The target was a bacterial carboxymuconolactone decarboxylase-like domain-containing protein.

Target sequence: MDKHDSELPKTFVAFSDRFPELQEAHQQLGKALADAGPLDEKSRALVKLGVCVGAGRESALKSHVRRSLELGLTREEIEHALVLGMNSIGFPATVAAWQWAQEALSQK

Starting nanobody (VHH), numbered sequentially along the chain: QLQLVESGGGLVQAGGSMRLSCAASGSIPSIYDGWHRQAPGKQRELVAAITYDKISYDDSVKGRFTISRDNTKNTVYLQMNSLKVEDTAVYYCARVVEKEGLYLYWGQGTQVTVSS

This is the structural model for those sequences.
């Protein structure tokens, strides 16, 4: 309920319409990042999950979990990526991210 | 590269109805689907949006317009009823997807003209 009430997408559209050149540069950066090396889309998605865990960004993490499921990653693969960095970011942050991910994994 | 193609615009008399469609070329799940419009000499404004599961409307169209999404056809609709001359504008669909970041795509626009 409140986890789906984020205004971020509407704010992003308003910002992008106001600053279209910044939005264009942001998109070009995303494409360049995807093309910068050999990782396939599934592997890049798993890396982004790990980054979201480390950054502590709940809404972004949930969005990337949903995206990972659409790409055909399994629950086991997703959960492995979520916990893999525990020895770098610590136990409490990892558990929090894992708990957020359970919400997205239980939604279709 | 995701492409959005609007259809369904044209000329309609005041009080009439029209349905706009926005077909997307990709199947990447959206976090935002919206219809915006731009009347001559005005800034582009939000008409209706679906953000995740929440639907919102501009006050000027509430009760007359309905946004909907068919995920199996990857198409977003805007049903416009009780049209007014003031609804005359170019209508654009917009979609945000989350891939390596937030990607915003706009359609080319479709003209809606409401005659009195």
């Amino acid at each position: 309920m409140d986890k789906h009430d984020s205004e971020l997408p509407k704010t992003f559209v308003a910002f992008s319409d106001r600053f279209p050149e910044l939005q264009e540069a942001h998109q070009q950066l995303g494409k360049a990042l995807a093309d910068a090396g050999p990782l396939d889309e599934k592997s890049r998605a798993l890396v982004k999950l790990g980054v979201c865990v480390g950054a502590g960004r709940e809404s972004a993490l949930k969005s990337h979990v949903r995206r990972s499921l659409e790409l055909g990653l399994t629950r086991e693969e997703i959960e492995h990526a979520l916990v893999l960095g525990m020895n770098s970011i610590g136990f409490p942050a990892t558990v929090a991210a894992w708990q957020w991910a359970q919400e997205a994994l239980s939604q279709k | 590269q995701l492409q959005l193609v609007e259809s369904g615009g044209g000329l309609v008399q005041a009080g009439g109805s029209m349905r706009l469609s926005c077909a997307a070329s990709g199947s990447i799940p959206s976090i935002y689907d919206g219809w915006h419009r731009q009347a001559p000499g005005k800034q582009r404004e939000l008409v209706a949006a679906i953000t995740y599961d929440k639907i919102s409307y501009d006050d000027s169209v509430k009760g007359r317009f309905t946004i909907s999404r068919d995920n199996t056809k990857n198409t977003v609709y805007l049903q416009m009823n009780s049209l007014k001359v003031e609804d005359t504008a170019v209508y654009y669909c917009a979609r945000v997807v989350e891939k390596e970041g937030l990607y915003l795509y706009w359609g080319q626009g479709t003209q809606v003209t409401v005659s009195s």

All structures and outcomes here were computed predictions, not measurements.

## Round 1: Tyr32 to Lys

Scoring of Tyr32 to Lys, in CDR1, placed it far below the starting design. The tyrosine had rested against the target's Pro9, Lys10 and Val13, and with lysine the binder could not be placed reliably. Trading a broad ring for a positive charge probably suited neither this largely nonpolar patch nor the target lysine within it.

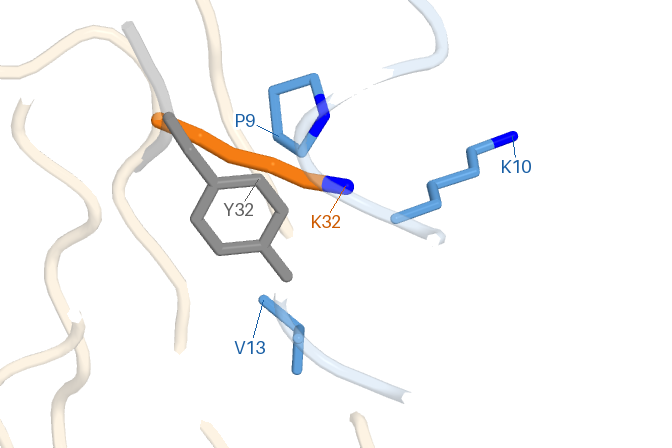
Tyr32 to Lys, with the old side chain in gray, the new one in orange, and target Pro9, Lys10 and Val13 in blue. The close-ups each come from a single predicted structure, whose polar contacts are dashed; the discussion ignores those that don't recur across predictions.

## Round 2: Glu100 to Thr

If Glu100 in CDR3 were replaced by Thr, binding would probably be compromised, according to the model. The glutamate had formed a salt bridge with target Arg44, touched target Gly30 and made a backbone hydrogen bond to target Lys48. The variant gave no trustworthy complex, but a short, neutral threonine could not supply that salt bridge, a plausible cause of the drop.

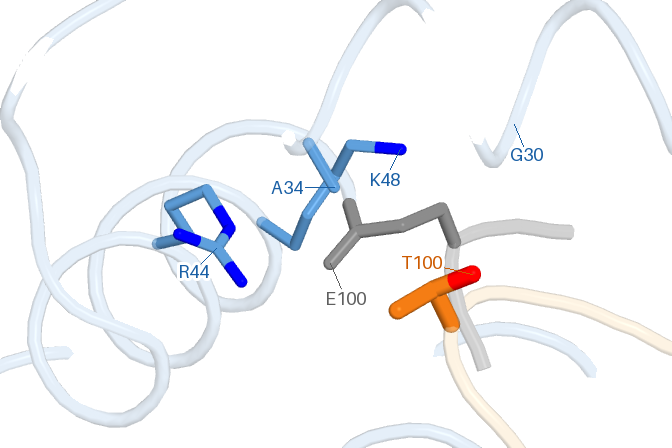
Glu100 to Thr, shown with target Gly30, Ala34, Arg44 and Lys48.

## Round 3: Tyr52 to Gln

Tyr52 to Gln, in CDR2, came out as a neutral replacement for predicted binding. The ring had lain against target Pro9, whereas glutamine only grazed target Ser59. The proline contact seemed to contribute little in this design, and the starting sequence was kept.

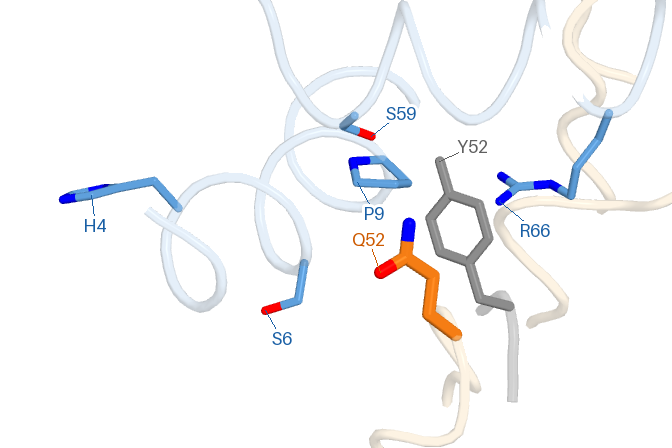
Tyr52 to Gln, with target Ser6, Pro9, Ser59 and Arg66.

## Round 4: Leu102 to Ile

Bearing Leu102 to Ile in CDR3, the binder was predicted to bind with about unchanged strength. Isoleucine, similar in size and just as nonpolar, preserved the packing against target Phe12 and the backbone hydrogen bond to target His26. Binder Glu98 lost its hold on target His64, while binder Tyr103 exchanged a hydrogen bond to the target's Lys31 backbone for contact with its His26. Leucine stayed.

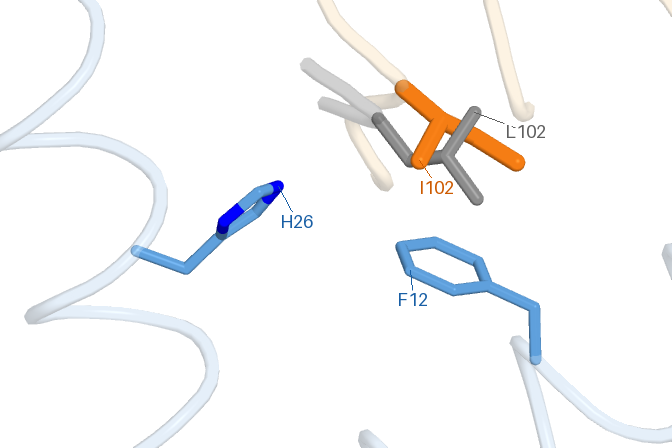
Leu102 to Ile beside target Phe12 and His26.

## Round 5: Tyr52 to Glu

With Tyr52 to Glu introduced, binding was expected to stay about the same. The contact with target Pro9 disappeared, and glutamate merely brushed target Arg66 without forming a salt bridge. An opposite charge nearby was apparently not enough to help, and the replacement was dropped.

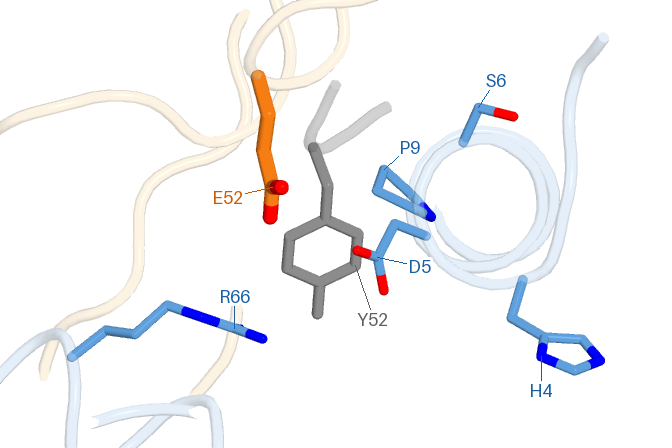
Tyr52 to Glu, with target Asp5, Ser6, Pro9 and Arg66.

## Round 6: Leu102 to Thr

After Leu102 to Thr, the computed affinity was essentially the same. Threonine still met target Phe12, and the backbone hydrogen bond to target His26 survived, suggesting that a smaller, uncharged side chain could do leucine's job. Binder Glu98 and Tyr103 lost their hydrogen bonds to target His64 and Lys31, respectively, at no evident cost. The starting sequence remained the best design so far.

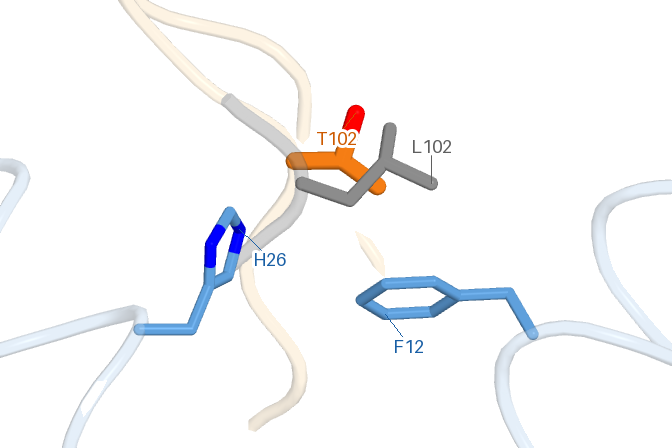
Leu102 to Thr beside target Phe12 and His26.

## Round 7: Leu102 to Val and Leu104 to Phe

Scoring of Leu102 to Val with Leu104 to Phe, both in CDR3, placed the pair below the best design so far. Both leucines had leaned on target Phe12, and Leu104 had also touched target Gln23 and made a backbone hydrogen bond to target Gln27. The variant's placement was too uncertain to explain the result, and neither replacement could be blamed alone.

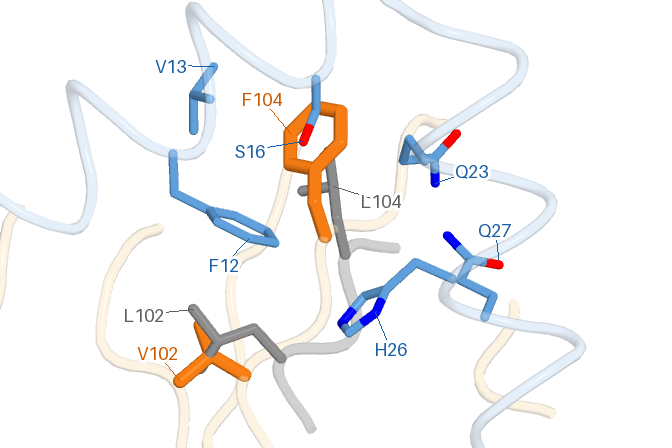
Leu102 to Val and Leu104 to Phe, with target Phe12, Gln23, His26 and Gln27.

## Round 8: Leu102 to Trp and Leu104 to Asn

Leu102 to Trp with Leu104 to Asn amounted to a predicted upgrade to binding, and both were carried forward. Tryptophan retained the contacts with target Phe12 and His26, reached target Leu8 and Pro9, and hydrogen-bonded to target Ser63. Asparagine stayed against target Phe12 and Gln23 and added Ser16, though the backbone hydrogen bond to target Gln27 was lost.

Elsewhere, binder Glu98 left target His64 for a salt bridge with target Arg66, binder Tyr103 gained target His26, and binder Ile31 came away from target Pro9. The large indole plausibly filled nonpolar space that leucine could not reach, but the gain could only be assigned to the pair.

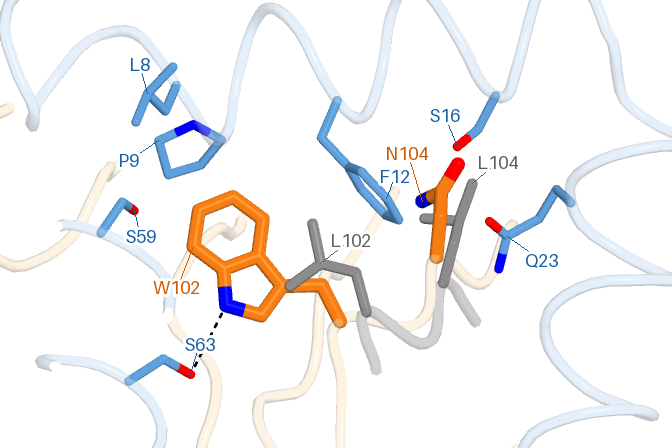
Leu102 to Trp and Leu104 to Asn, with target Leu8, Pro9, Phe12, Ser16, Gln23 and Ser63.

## Round 9: Lys54 to Gln

Bearing Lys54 to Gln in CDR2, the binder was modelled as binding about as strongly as the best design so far. Lysine had only skimmed target Ser6, whereas glutamine hydrogen-bonded to it. Such a bond may do little more than replace one with water, and the replacement was not kept.

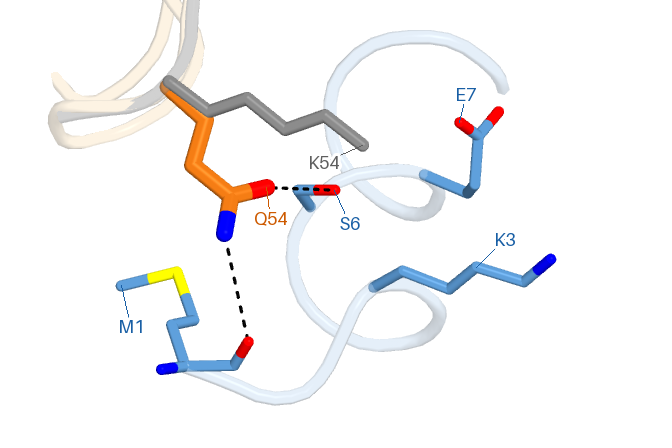
Lys54 to Gln, with target Met1, Lys3, Ser6 and Glu7.

## Round 10: Tyr103 to Asn

With Tyr103 to Asn introduced into CDR3, binding was expected to weaken. The ring had covered target His26 and Gln27, while asparagine held only Gln27, albeit with a hydrogen bond. Among other shifts, binder Glu98 lost its bonds to target Ser63 and Arg66, and binder Tyr52 left target Pro9. New packing by binder Ile31, Glu98 and Glu100 apparently did not make up for these losses.

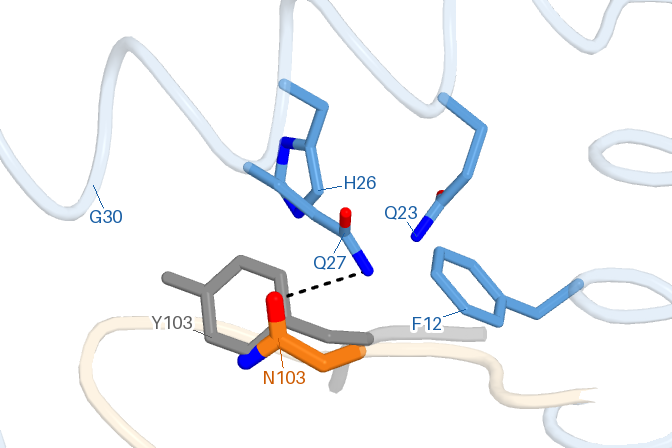
Tyr103 to Asn, with target Gln23, His26, Gln27 and Gly30.

## Round 11: Tyr103 to Arg

After Tyr103 to Arg, the predicted affinity was lower. Arginine lay against target Gln27 but gave up target His26. Binder Tyr52 again left target Pro9, and binder Glu98 traded its bonds to target Ser63 and Arg66 for a hydrogen bond to target His64. Since both a short and a long polar side chain fell behind, the aromatic ring seemed to matter.

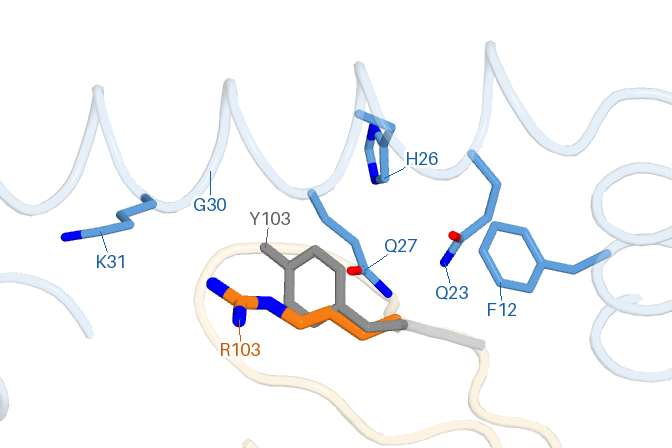
Tyr103 to Arg, with target His26, Gln27, Gly30 and Lys31.

## Round 12: Asn104 to Met

Scoring of Asn104 to Met placed it below the best design so far. Methionine kept target Ser16 and Gln23, shifted from target Phe12 to Val13, and restored the backbone hydrogen bond to target Gln27. However, binder Trp102 and Tyr103 both lost their contacts with target His26. The longer side chain may have nudged its neighbours out of position.

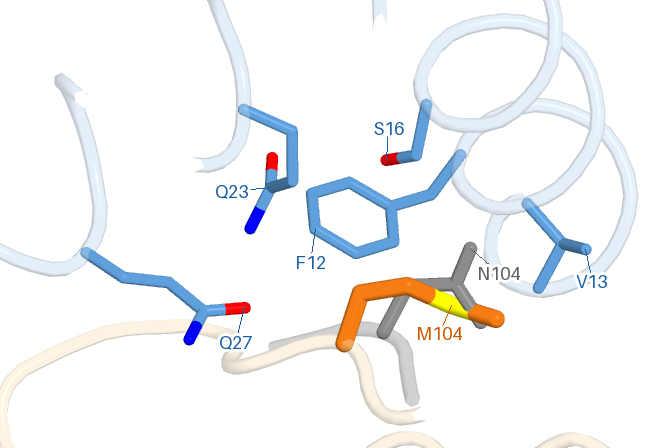
Asn104 to Met, with target Phe12, Val13, Ser16, Gln23 and Gln27.

## Round 13: Lys99 to Gly

If Lys99 in CDR3 were replaced by Gly, binding would probably be improved, the model indicated, and this became the best design so far. Lysine had made only glancing contact with target Glu41 and Arg67, and glycine just grazed the latter. Binder Glu100 no longer sat close to the like charge of target Glu41, while binder Asn104 lost its packing against target Gln23. Glycine's flexibility may have let the loop ease that repulsion, since it added no contact of its own.

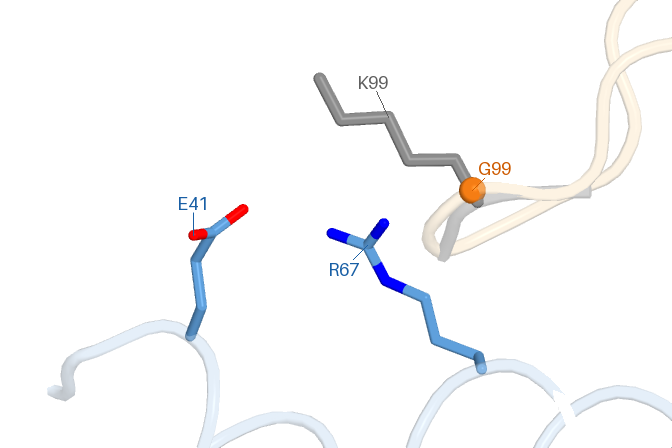
Lys99 to Gly beside target Glu41 and Arg67.

## Round 14: Glu98 to Tyr

Glu98 to Tyr, in CDR3, was a downgrade to predicted binding. Glutamate had hydrogen-bonded to target Ser63 and formed a salt bridge with target Arg66. Tyrosine instead lay against target Ser63, His64 and Arg67 and hydrogen-bonded to the histidine, while binder Glu100 gained contacts. The charge pairing was probably worth more than the added packing.

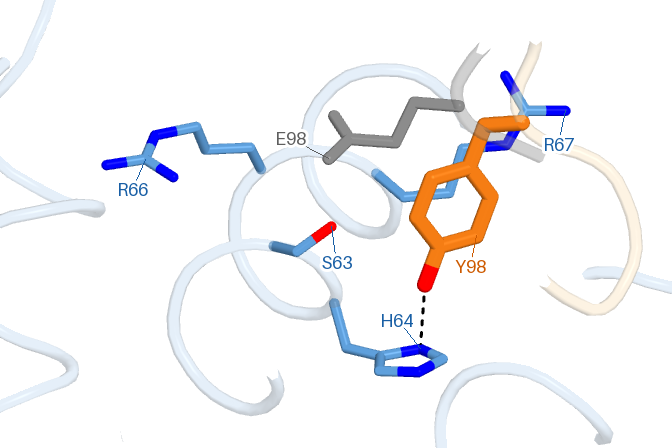
Glu98 to Tyr, with target Ser63, His64, Arg66 and Arg67.

## Round 15: Trp102 to Asp

Bearing Trp102 to Asp, the binder was predicted to bind far less strongly. Tryptophan had covered target Leu8, Pro9 and Phe12 and bonded to target His26 and Ser63, whereas aspartate yielded no dependable binding arrangement. Small size alone seemed an unlikely cause, because threonine had earlier matched leucine. The cost of burying a negative charge against nonpolar residues fitted better.

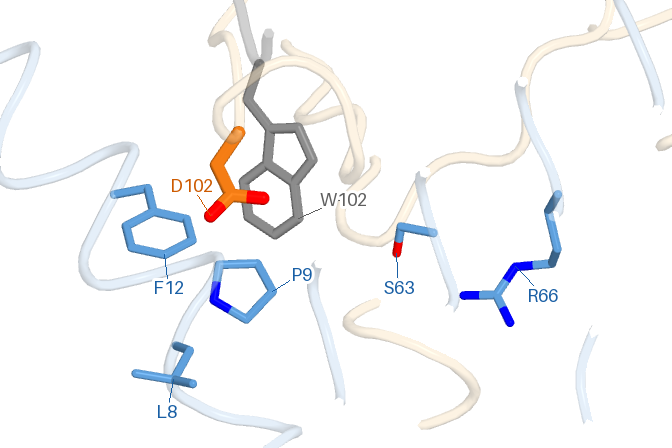
Trp102 to Asp, with target Leu8, Pro9, Phe12 and Ser63.

## Round 16: Tyr105 to Leu

With Tyr105 to Leu introduced into CDR3, modelled binding weakened. Tyrosine had both rested on target Gln27 and hydrogen-bonded to it, while leucine found no lasting contact. Binder Tyr103 also slipped off target His26, although binder Asn104 gained target Val13. Leucine presumably lacked the reach and the polar group needed to engage the glutamine.

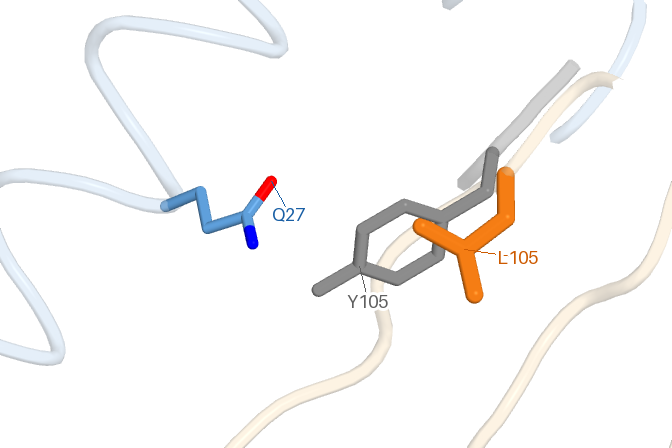
Tyr105 to Leu beside target Gln27.

## Round 17: Tyr103 to Arg

After Tyr103 to Arg, this time in the binder carrying Gly99, the computed affinity was lower. Arginine again kept target Gln27 and lost target His26. Binder Trp102 also lost its backbone hydrogen bond to that histidine, and binder Tyr105 came away from target Gln27. The Tyr103 ring thus appeared to steady its neighbours as well as make its own contacts.

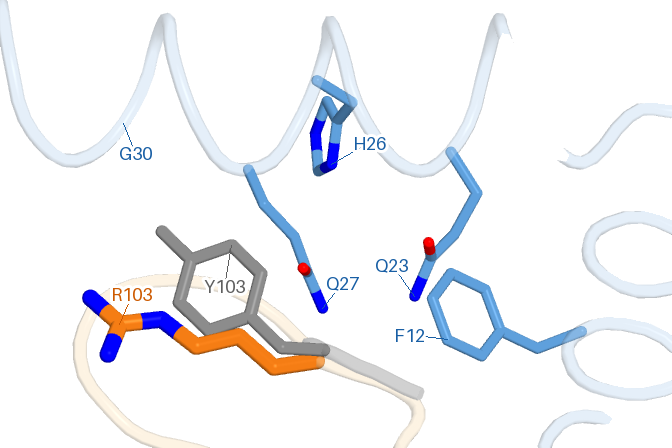
Tyr103 to Arg, with target Phe12, Gln23, His26 and Gln27.

## Round 18: Tyr52 to Phe

Scoring of Tyr52 to Phe placed it above the best design so far, and it was kept. By this stage the tyrosine lay against target Ser6, Pro9 and Arg66 and hydrogen-bonded to the arginine. Phenylalanine gave up that bond and the serine contact, stayed against target Pro9 and Arg66, and reached target Met1. A ring without a hydroxyl may have suited the proline and methionine better. Glutamine and glutamate had been neutral here, but in the starting design, where this position was less engaged.

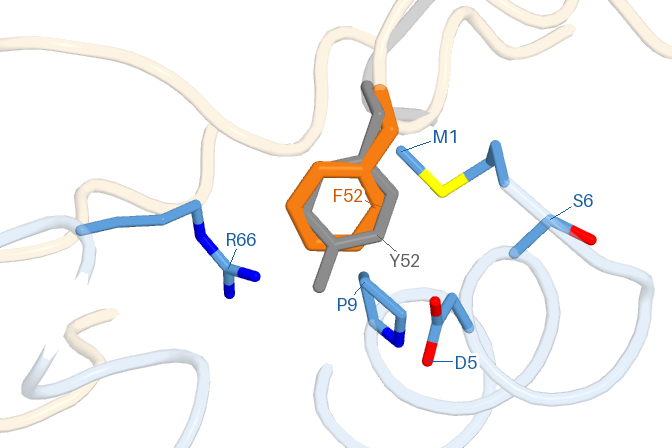
Tyr52 to Phe, with target Met1, Ser6, Pro9 and Arg66.

## Final design

The best design overall carried Tyr52 to Phe, Lys99 to Gly, Leu102 to Trp and Leu104 to Asn. Its predicted binding was far better than that of the start, and its interface was modelled with confidence.

Final sequence: QLQLVESGGGLVQAGGSMRLSCAASGSIPSIYDGWHRQAPGKQRELVAAITFDKISYDDSVKGRFTISRDNTKNTVYLQMNSLKVEDTAVYYCARVVEGEGWYNYWGQGTQVTVSS

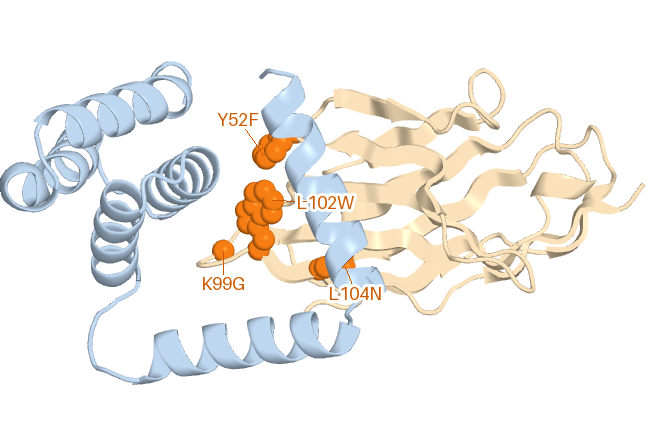
The whole final complex, with the target in pale blue, the binder in pale orange and the side chains that differ from the start as orange spheres.

## What the predictions favored

The predictions favored an interface carried mainly by an aromatic CDR3. Binder Trp102 covered target Leu8, Pro9 and Phe12, binder Tyr103 spanned target His26 and Gln27, and binder Tyr105 bonded to that glutamine. Between the tyrosines, compact Asn104 fared better than methionine. The loop's Glu98 and Glu100 paired with target Arg66 and Arg44, respectively, with flexible Gly99 preferred to lysine between them.

Outside CDR3, the favored design placed rings at binder positions 32 and 52 against target Pro9. Binder framework residues Arg44 and Trp106 met target Asp17, though neither was varied.

The predictions argued most strongly against lysine at binder position 32 and aspartate at 102, both charges facing largely nonpolar surface. They also disfavored removing the acids at 98 and 100 or the rings at 103 and 105, even where the replacement made a new hydrogen bond.